User: My target is a bacterial spore germination immunoglobulin-like domain-containing protein from Anaerolineae. How does the starting minibinder sit on it?

Target: MEFFLPEEQDPHLKRLPPEEVRILSLGAEPYPDGRRLRVSLEITPFETRPHLEVTLRDPQGEEVSTVSLVEPMAWKLEFTMHLRGAKTAGEYTLLARLYYPPPLDPDRPQPINLDVPDTDRREVTIPLTPQP

Starting binder: SIRIPLQRILLYLQAFAKNYRENALDEDMRRQSVEELRGKIEEGADRVPPEIREKLEAALAAIENAPEDDEDAAKEMFALIEEIKILIGQLPQ

In silico complex, binder last:
Amino acid sequence: MEFFLPEEQDPHLKRLPPEEVRILSLGAEPYPDGRRLRVSLEITPFETRPHLEVTLRDPQGEEVSTVSLVEPMAWKLEFTMHLRGAKTAGEYTLLARLYYPPPLDPDRPQPINLDVPDTDRREVTIPLTPQP
Amino acid sequence: SIRIPLQRILLYLQAFAKNYRENALDEDMRRQSVEELRGKIEEGADRVPPEIREKLEAALAAIENAPEDDEDAAKEMFALIEEIKILIGQLPQ
């Protein structure tokens, strides 16, 4: 008899508390069209859904785009980032921030892209030749 | 208190609108975000004041009907979000 145990249903999968959640991998592959970037991100299986902010910066350090992942349900994520307006060829920086925001305040809206201490962060550089 | 659930819905709306403006949502992410947001709104529906409920439904409709990339759709999303913030702030403590 053969059994299939999906990773999410594995009884031996260890989910960790917020202070132990880390970015396990961050990678990016440019699309052949020179206008998009396929981002792959893996984090520690978690007990509590984190927040992630992924920012792409050009060789001059200017922000090209940002993706905000609020309480994702999965710890293996893939998504597309667009190079909109970027024209400079060179080494781009992809920075992923993983954080747990403070508890929600009933009296104050919580802004997106909080400048709070990161639980973890990871940076990669990728050579790109954008096609406007 | 209904304030915490509303603040969470507001956070999800803000994240969606921001990602939409950045053109960072593929079809699967967009569909999943809409379904999750709808579920959150419906979970609290009977407890939310009618004016706030109406604005939440308008925001969800704006999101569901938005084309792939449209500055006017993004502006509408952010405008509705600001109205919802004000309405939540006016709730009794």

Expert: All structures and binding outcomes here are computed, not measured. The binder's first helix lies along the target's strand around Ser68 and Val70 and against its loop from Leu104 to Ile112. From the second helix, Met29 meets target Phe79 and Glu36 pairs with target Arg49.

User: What do A24P and G39A do?

Expert: This variant is expected to be a stronger binder and becomes the running best. Loop position 24 trades target Val67 for His82, while Ala39 in helix 2 gains target Met73. Proline may stiffen the loop and alanine steady the helix, but neither mutation is isolated.

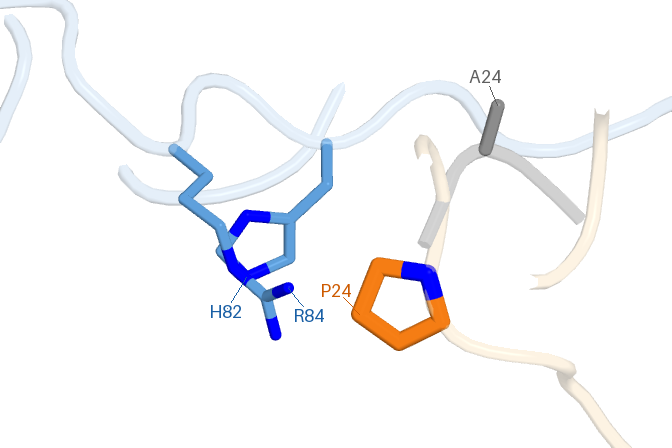
A24P near target His82 and Arg84, with the old side chain gray, the new orange and target residues blue. In every panel, a dashed line is a polar contact in that particular model; the text follows the consensus of the predictions, so the two can differ.

User: And adding E22Q and E36I?

Expert: Expect a weaker binder. In helix 1, Gln22 removes a charge near target Glu63 but loses a hydrogen bond to the Thr66 backbone. Ile36 only grazes target Met73, where Glu36 rests in the running best.

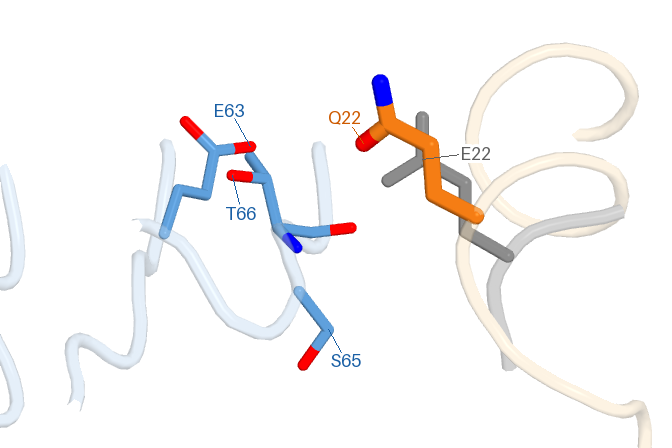
E22Q beside target Glu63, Ser65 and Thr66.

User: What about I4A with E36R?

Expert: The prediction is a weaker binder. In helix 1, the smaller Ala4 keeps target Leu104 but loses Pro106. Arg36 pairs with target Glu71 yet approaches positively charged Arg49, and the binder shifts.

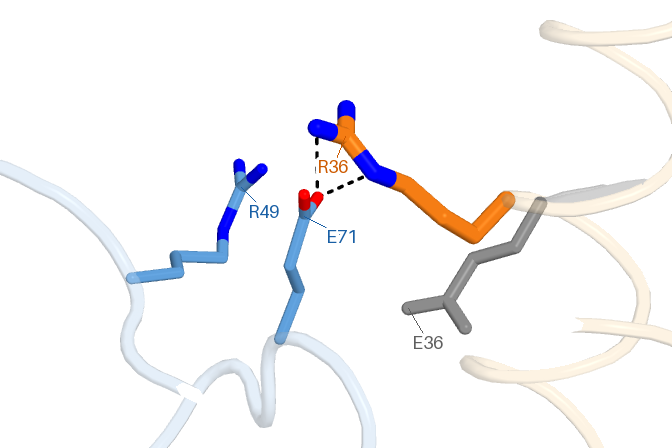
E36R with target Arg49 and Glu71.

User: Q7F and Q93F?

Expert: This pair is expected to make a much weaker binder. Phe7 in helix 1 touches target Leu104 but cannot reproduce glutamine's hydrogen bonds to the Asp105 and Pro106 backbone. Terminal Phe93 lies against target residues 107 to 109, while binder Leu11 loses target Val70 and Ile112.

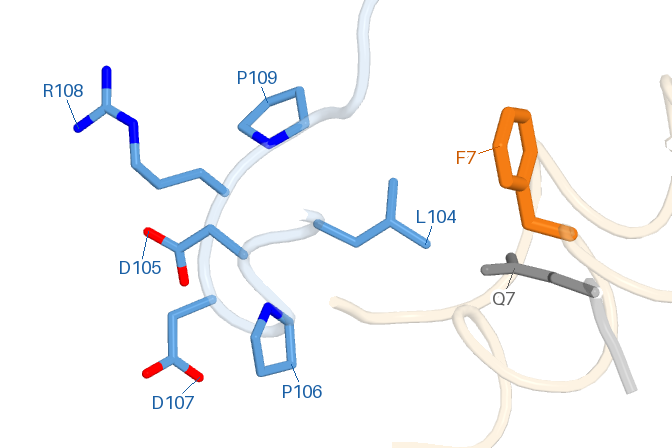
Q7F beside the target loop from Leu104 to Pro109.

User: How about Q7Y alone?

Expert: It is predicted to be a weaker binder. Tyr7 bonds to the target backbone at Gln110 instead of Asp105 and Pro106, and the binder moves. Both aromatic replacements suggest this site suits a slimmer polar side chain.

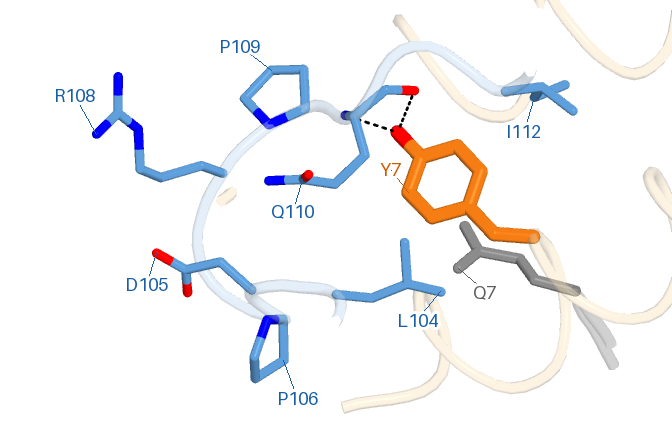
Q7Y with target residues including Leu104, Pro106, Gln110 and Ile112.

User: What happens with E36R and K40R?

Expert: A much weaker binder is expected. Both helix 2 arginines pair with target Glu71, as Lys40 already does, but Arg36 presses against target Arg49. The binder shifts, and its Arg3 and Ile4 lose their packing against target Pro106.

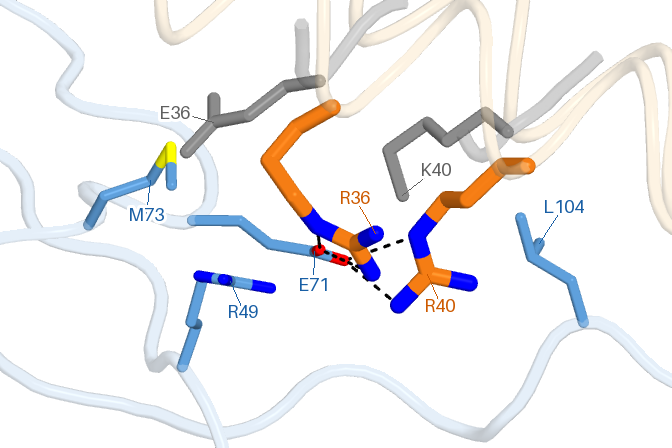
K40R and E36R among target Arg49, Glu71, Met73 and Leu104.

User: L11R plus A15L?

Expert: That is expected to be a far weaker binder. Both helix 1 positions leave target Val70 and Ile112, with Arg11 moving to Leu114 and Leu15 to Ser68. Added charge and bulk probably fit this hydrophobic patch poorly.

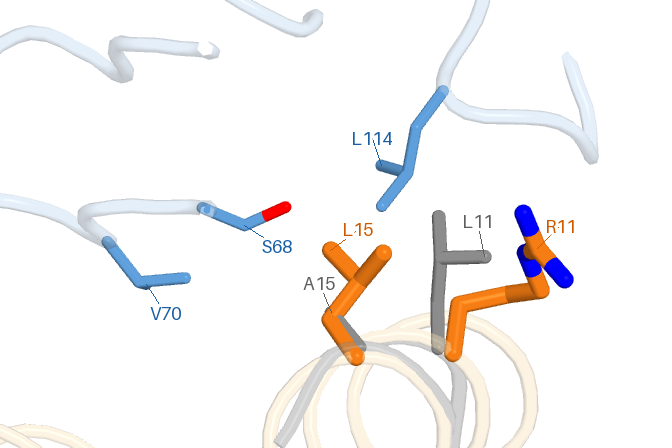
L11R and A15L with target Ser68, Val70 and Leu114.

User: And E36R by itself?

Expert: Alone, it is predicted to give a much weaker binder. Arg36 only brushes target Met73, where glutamate packs, and binder Leu11 loses target Val70. The contacts don't explain why it fares less badly alongside I4A.

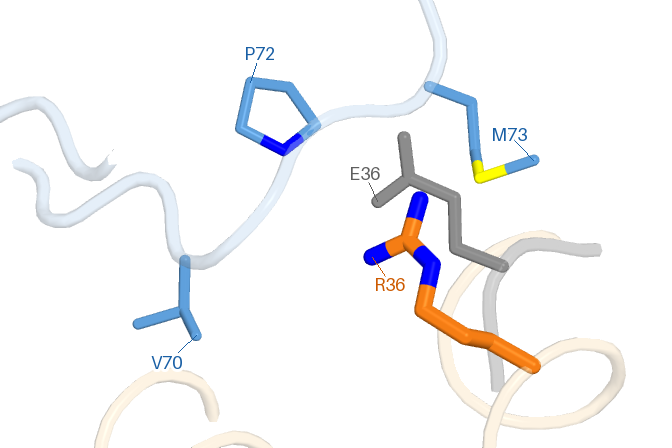
E36R near target Val70, Pro72 and Met73.

User: What of N19K with R31L?

Expert: Expect a far weaker binder, one that cannot be placed reliably. Asn19 in helix 1 bonds to the backbone of target Ser68, whereas Arg31 in helix 2 has no consistent partner. Losing Asn19 is the likelier cause, though unproven.

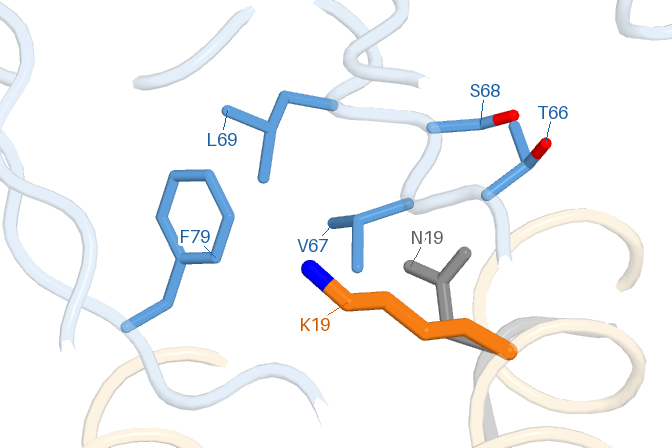
N19K overlaid on the earlier pose, near target Thr66 to Leu69 and Phe79.

User: R3L and Q14L?

Expert: The variant is modelled as a weaker binder. In helix 1, Leu3 gives up arginine's salt bridge to target Asp107 and its contact with Pro106, while Leu14 loses glutamine's contact with target Ile112.

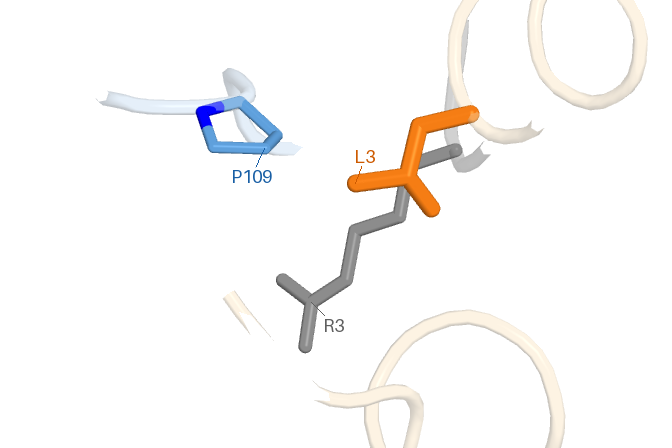
R3L with target Pro109.

User: Suppose Q14L comes with A39M?

Expert: Then a much weaker binder is predicted. The binder shifts, position 14 leaves target Ile112, and position 39 leaves target Met73. Neither new hydrophobic side chain finds a lasting partner.

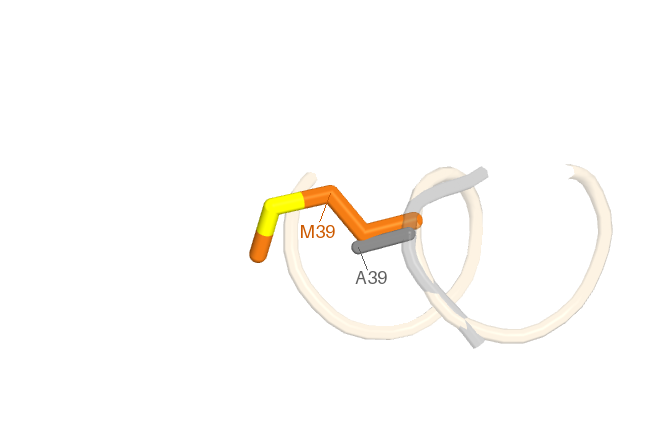
A39M, with no target residue close enough to draw.

User: How do I4L and Q14R fare?

Expert: They are expected to yield a much weaker binder. Leu4 retains target Leu104 and Pro106, but Arg14 leaves target Ile112 and hardly reaches Asn113. That hints at position 14, without clearing the other mutation.

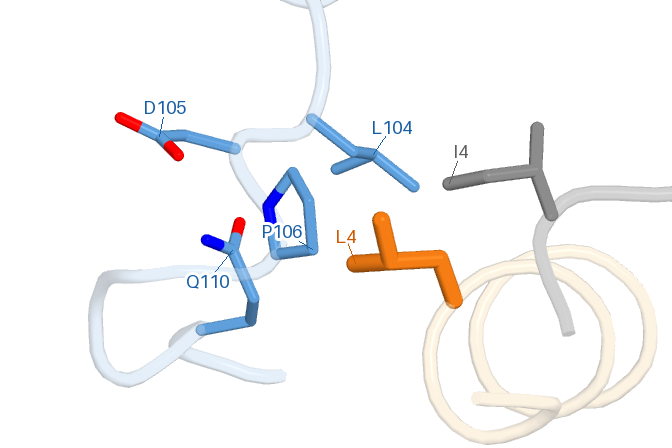
I4L beside target Leu104, Asp105, Pro106 and Gln110.

User: I4P?

Expert: A far weaker binder is the prediction. Pro4 loses isoleucine's contact with target Pro106 and only skims Leu104. Proline may also distort the start of helix 1.

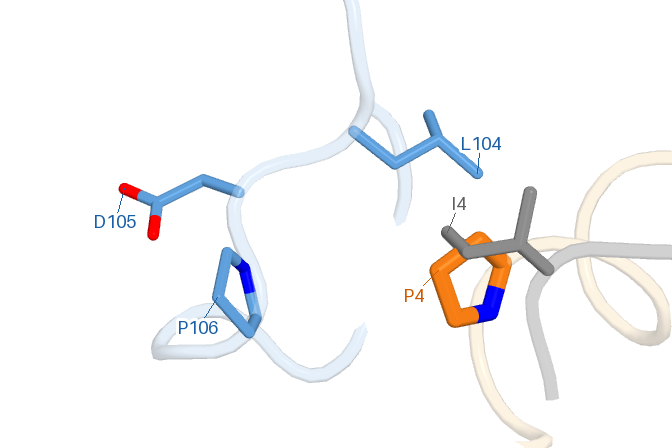
I4P with target Leu104, Asp105 and Pro106.

User: What does E36Q do?

Expert: It is expected to be a stronger binder, and the mutation joins the running best. Where glutamate leans on target Met73, Gln36 hydrogen-bonds to the backbone of Val70 and Glu71. Binder Tyr12 also gains a bond to target Glu71, though Lys40 loses its salt bridge there. The amide probably supplies a donor that glutamate and isoleucine lack, without arginine's length and charge.

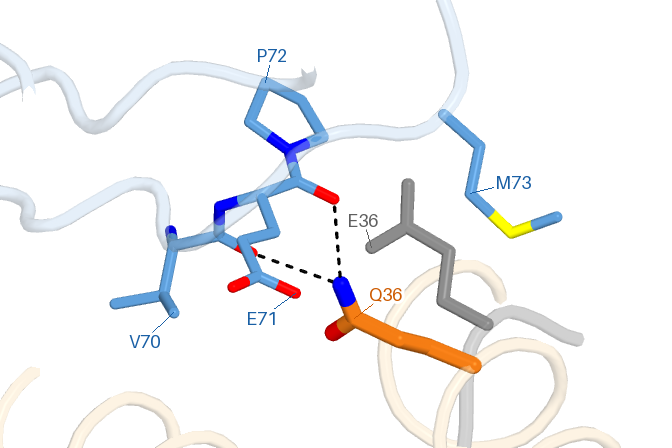
E36Q beside target Val70 to Met73.

User: From there, Q7Y and P24A?

Expert: Expect a much weaker binder. Tyr7 swaps the backbone bond at target Pro106 for contact with Leu104. Ala24 loses proline's packing against target His82 and Arg84, and the binder shifts.

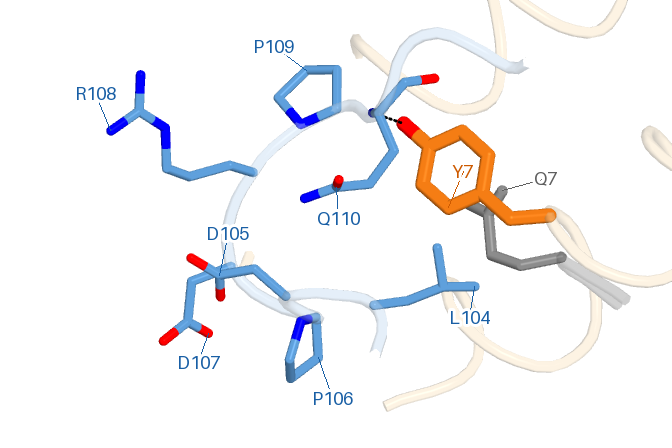
Q7Y along the target loop from Leu104 to Gln110.

User: R3E with Y12L?

Expert: This variant is predicted to be a much weaker binder. Reversing the charge at position 3 removes the salt bridge to target Asp107. Leu12 in helix 1 keeps target Val70 but lacks tyrosine's hydroxyl for bonding to Glu71.

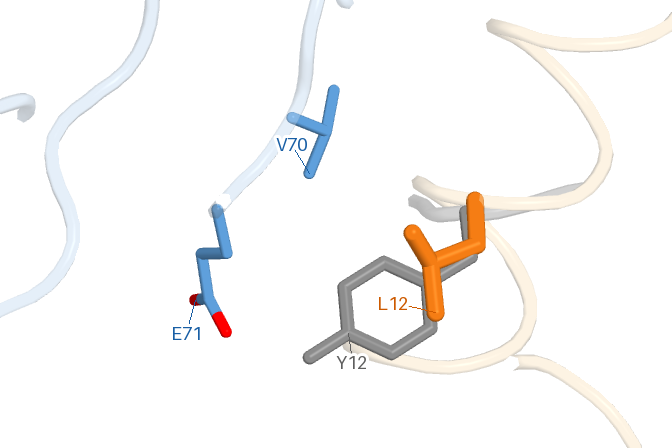
Y12L with target Val70 and Glu71.

User: And D28E with Q36M?

Expert: A far weaker binder is expected. In helix 2, Glu28 loses aspartate's salt bridge to target Arg38 despite keeping the charge. Met36 rests on target Met73 but cannot make glutamine's backbone bonds.

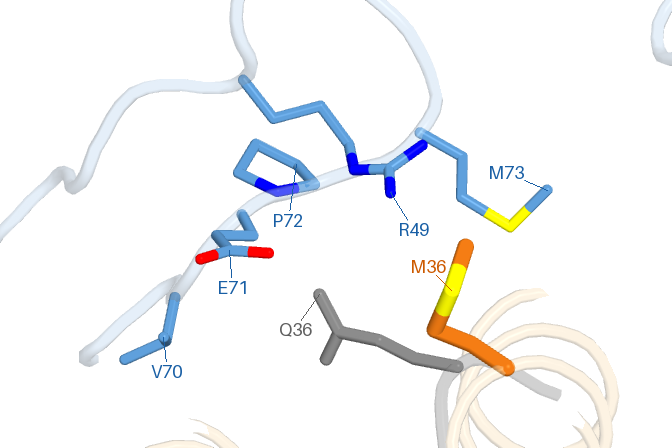
Q36M near target Arg49 and Val70 to Met73.

User: What about P24M and D28N?

Expert: Together they are expected to make a stronger binder, and both are kept. Met24 retains target His82 but not Arg84. Asn28 exchanges the salt bridge with target Arg38 for a hydrogen bond to the Glu78 backbone. The contacts don't settle which mutation helps.

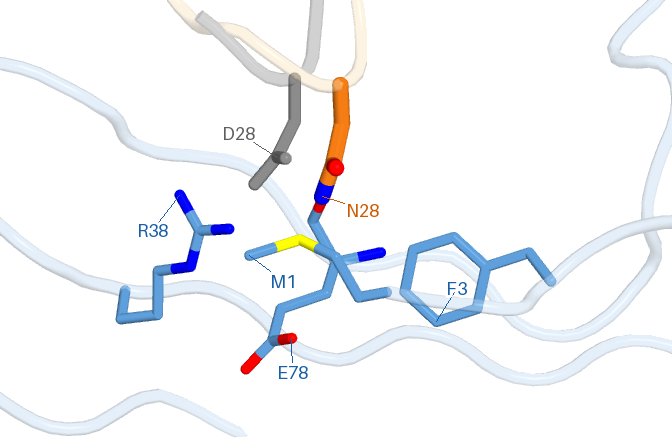
D28N with target Met1, Phe3, Arg38 and Glu78.

User: Which design is best overall?

Expert: The one carrying A24M, D28N, E36Q and G39A relative to the start. It is expected to be a much stronger binder than the starting design, with a confidently modelled interface.

Final binder: SIRIPLQRILLYLQAFAKNYRENMLDENMRRQSVEQLRAKIEEGADRVPPEIREKLEAALAAIENAPEDDEDAAKEMFALIEEIKILIGQLPQ

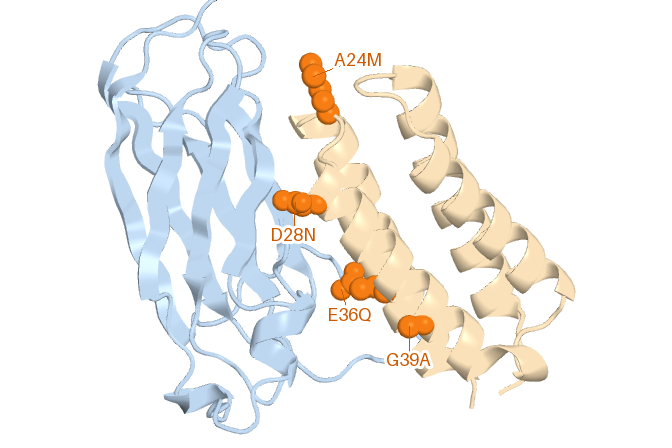
The final complex, with the target pale blue, the binder pale orange and changed side chains as orange spheres.

User: So what does this target want from a binder?

Expert: The predictions favor a hydrophobic face on helix 1: Ile4 against target Leu104 and Pro106, and Leu11, Tyr12 and small Ala15 around target Val70. Beside it, binder Arg3 and Arg8 pair with target Asp107 and Glu71.

They also favor amides that bond to the target's backbone: binder Gln7 to Pro106, Gln14 to Gln110, Asn19 to Ser68, Asn23 to Thr66 and His82, Asn28 to Glu78, and Gln36 to Val70 and Glu71. Only Gln36 is isolated as a gain. At binder position 24, proline or methionine can cover target His82.

They disfavor aromatics at binder position 7, proline at 4 and arginine at 36. Paired mutations also argue, less directly, against replacing Arg3 or Gln14, or adding charge and bulk at 11 and 15. Many variants predicted to be weaker gain new contacts while pulling binder Leu11 off target Val70, so that contact appears worth protecting.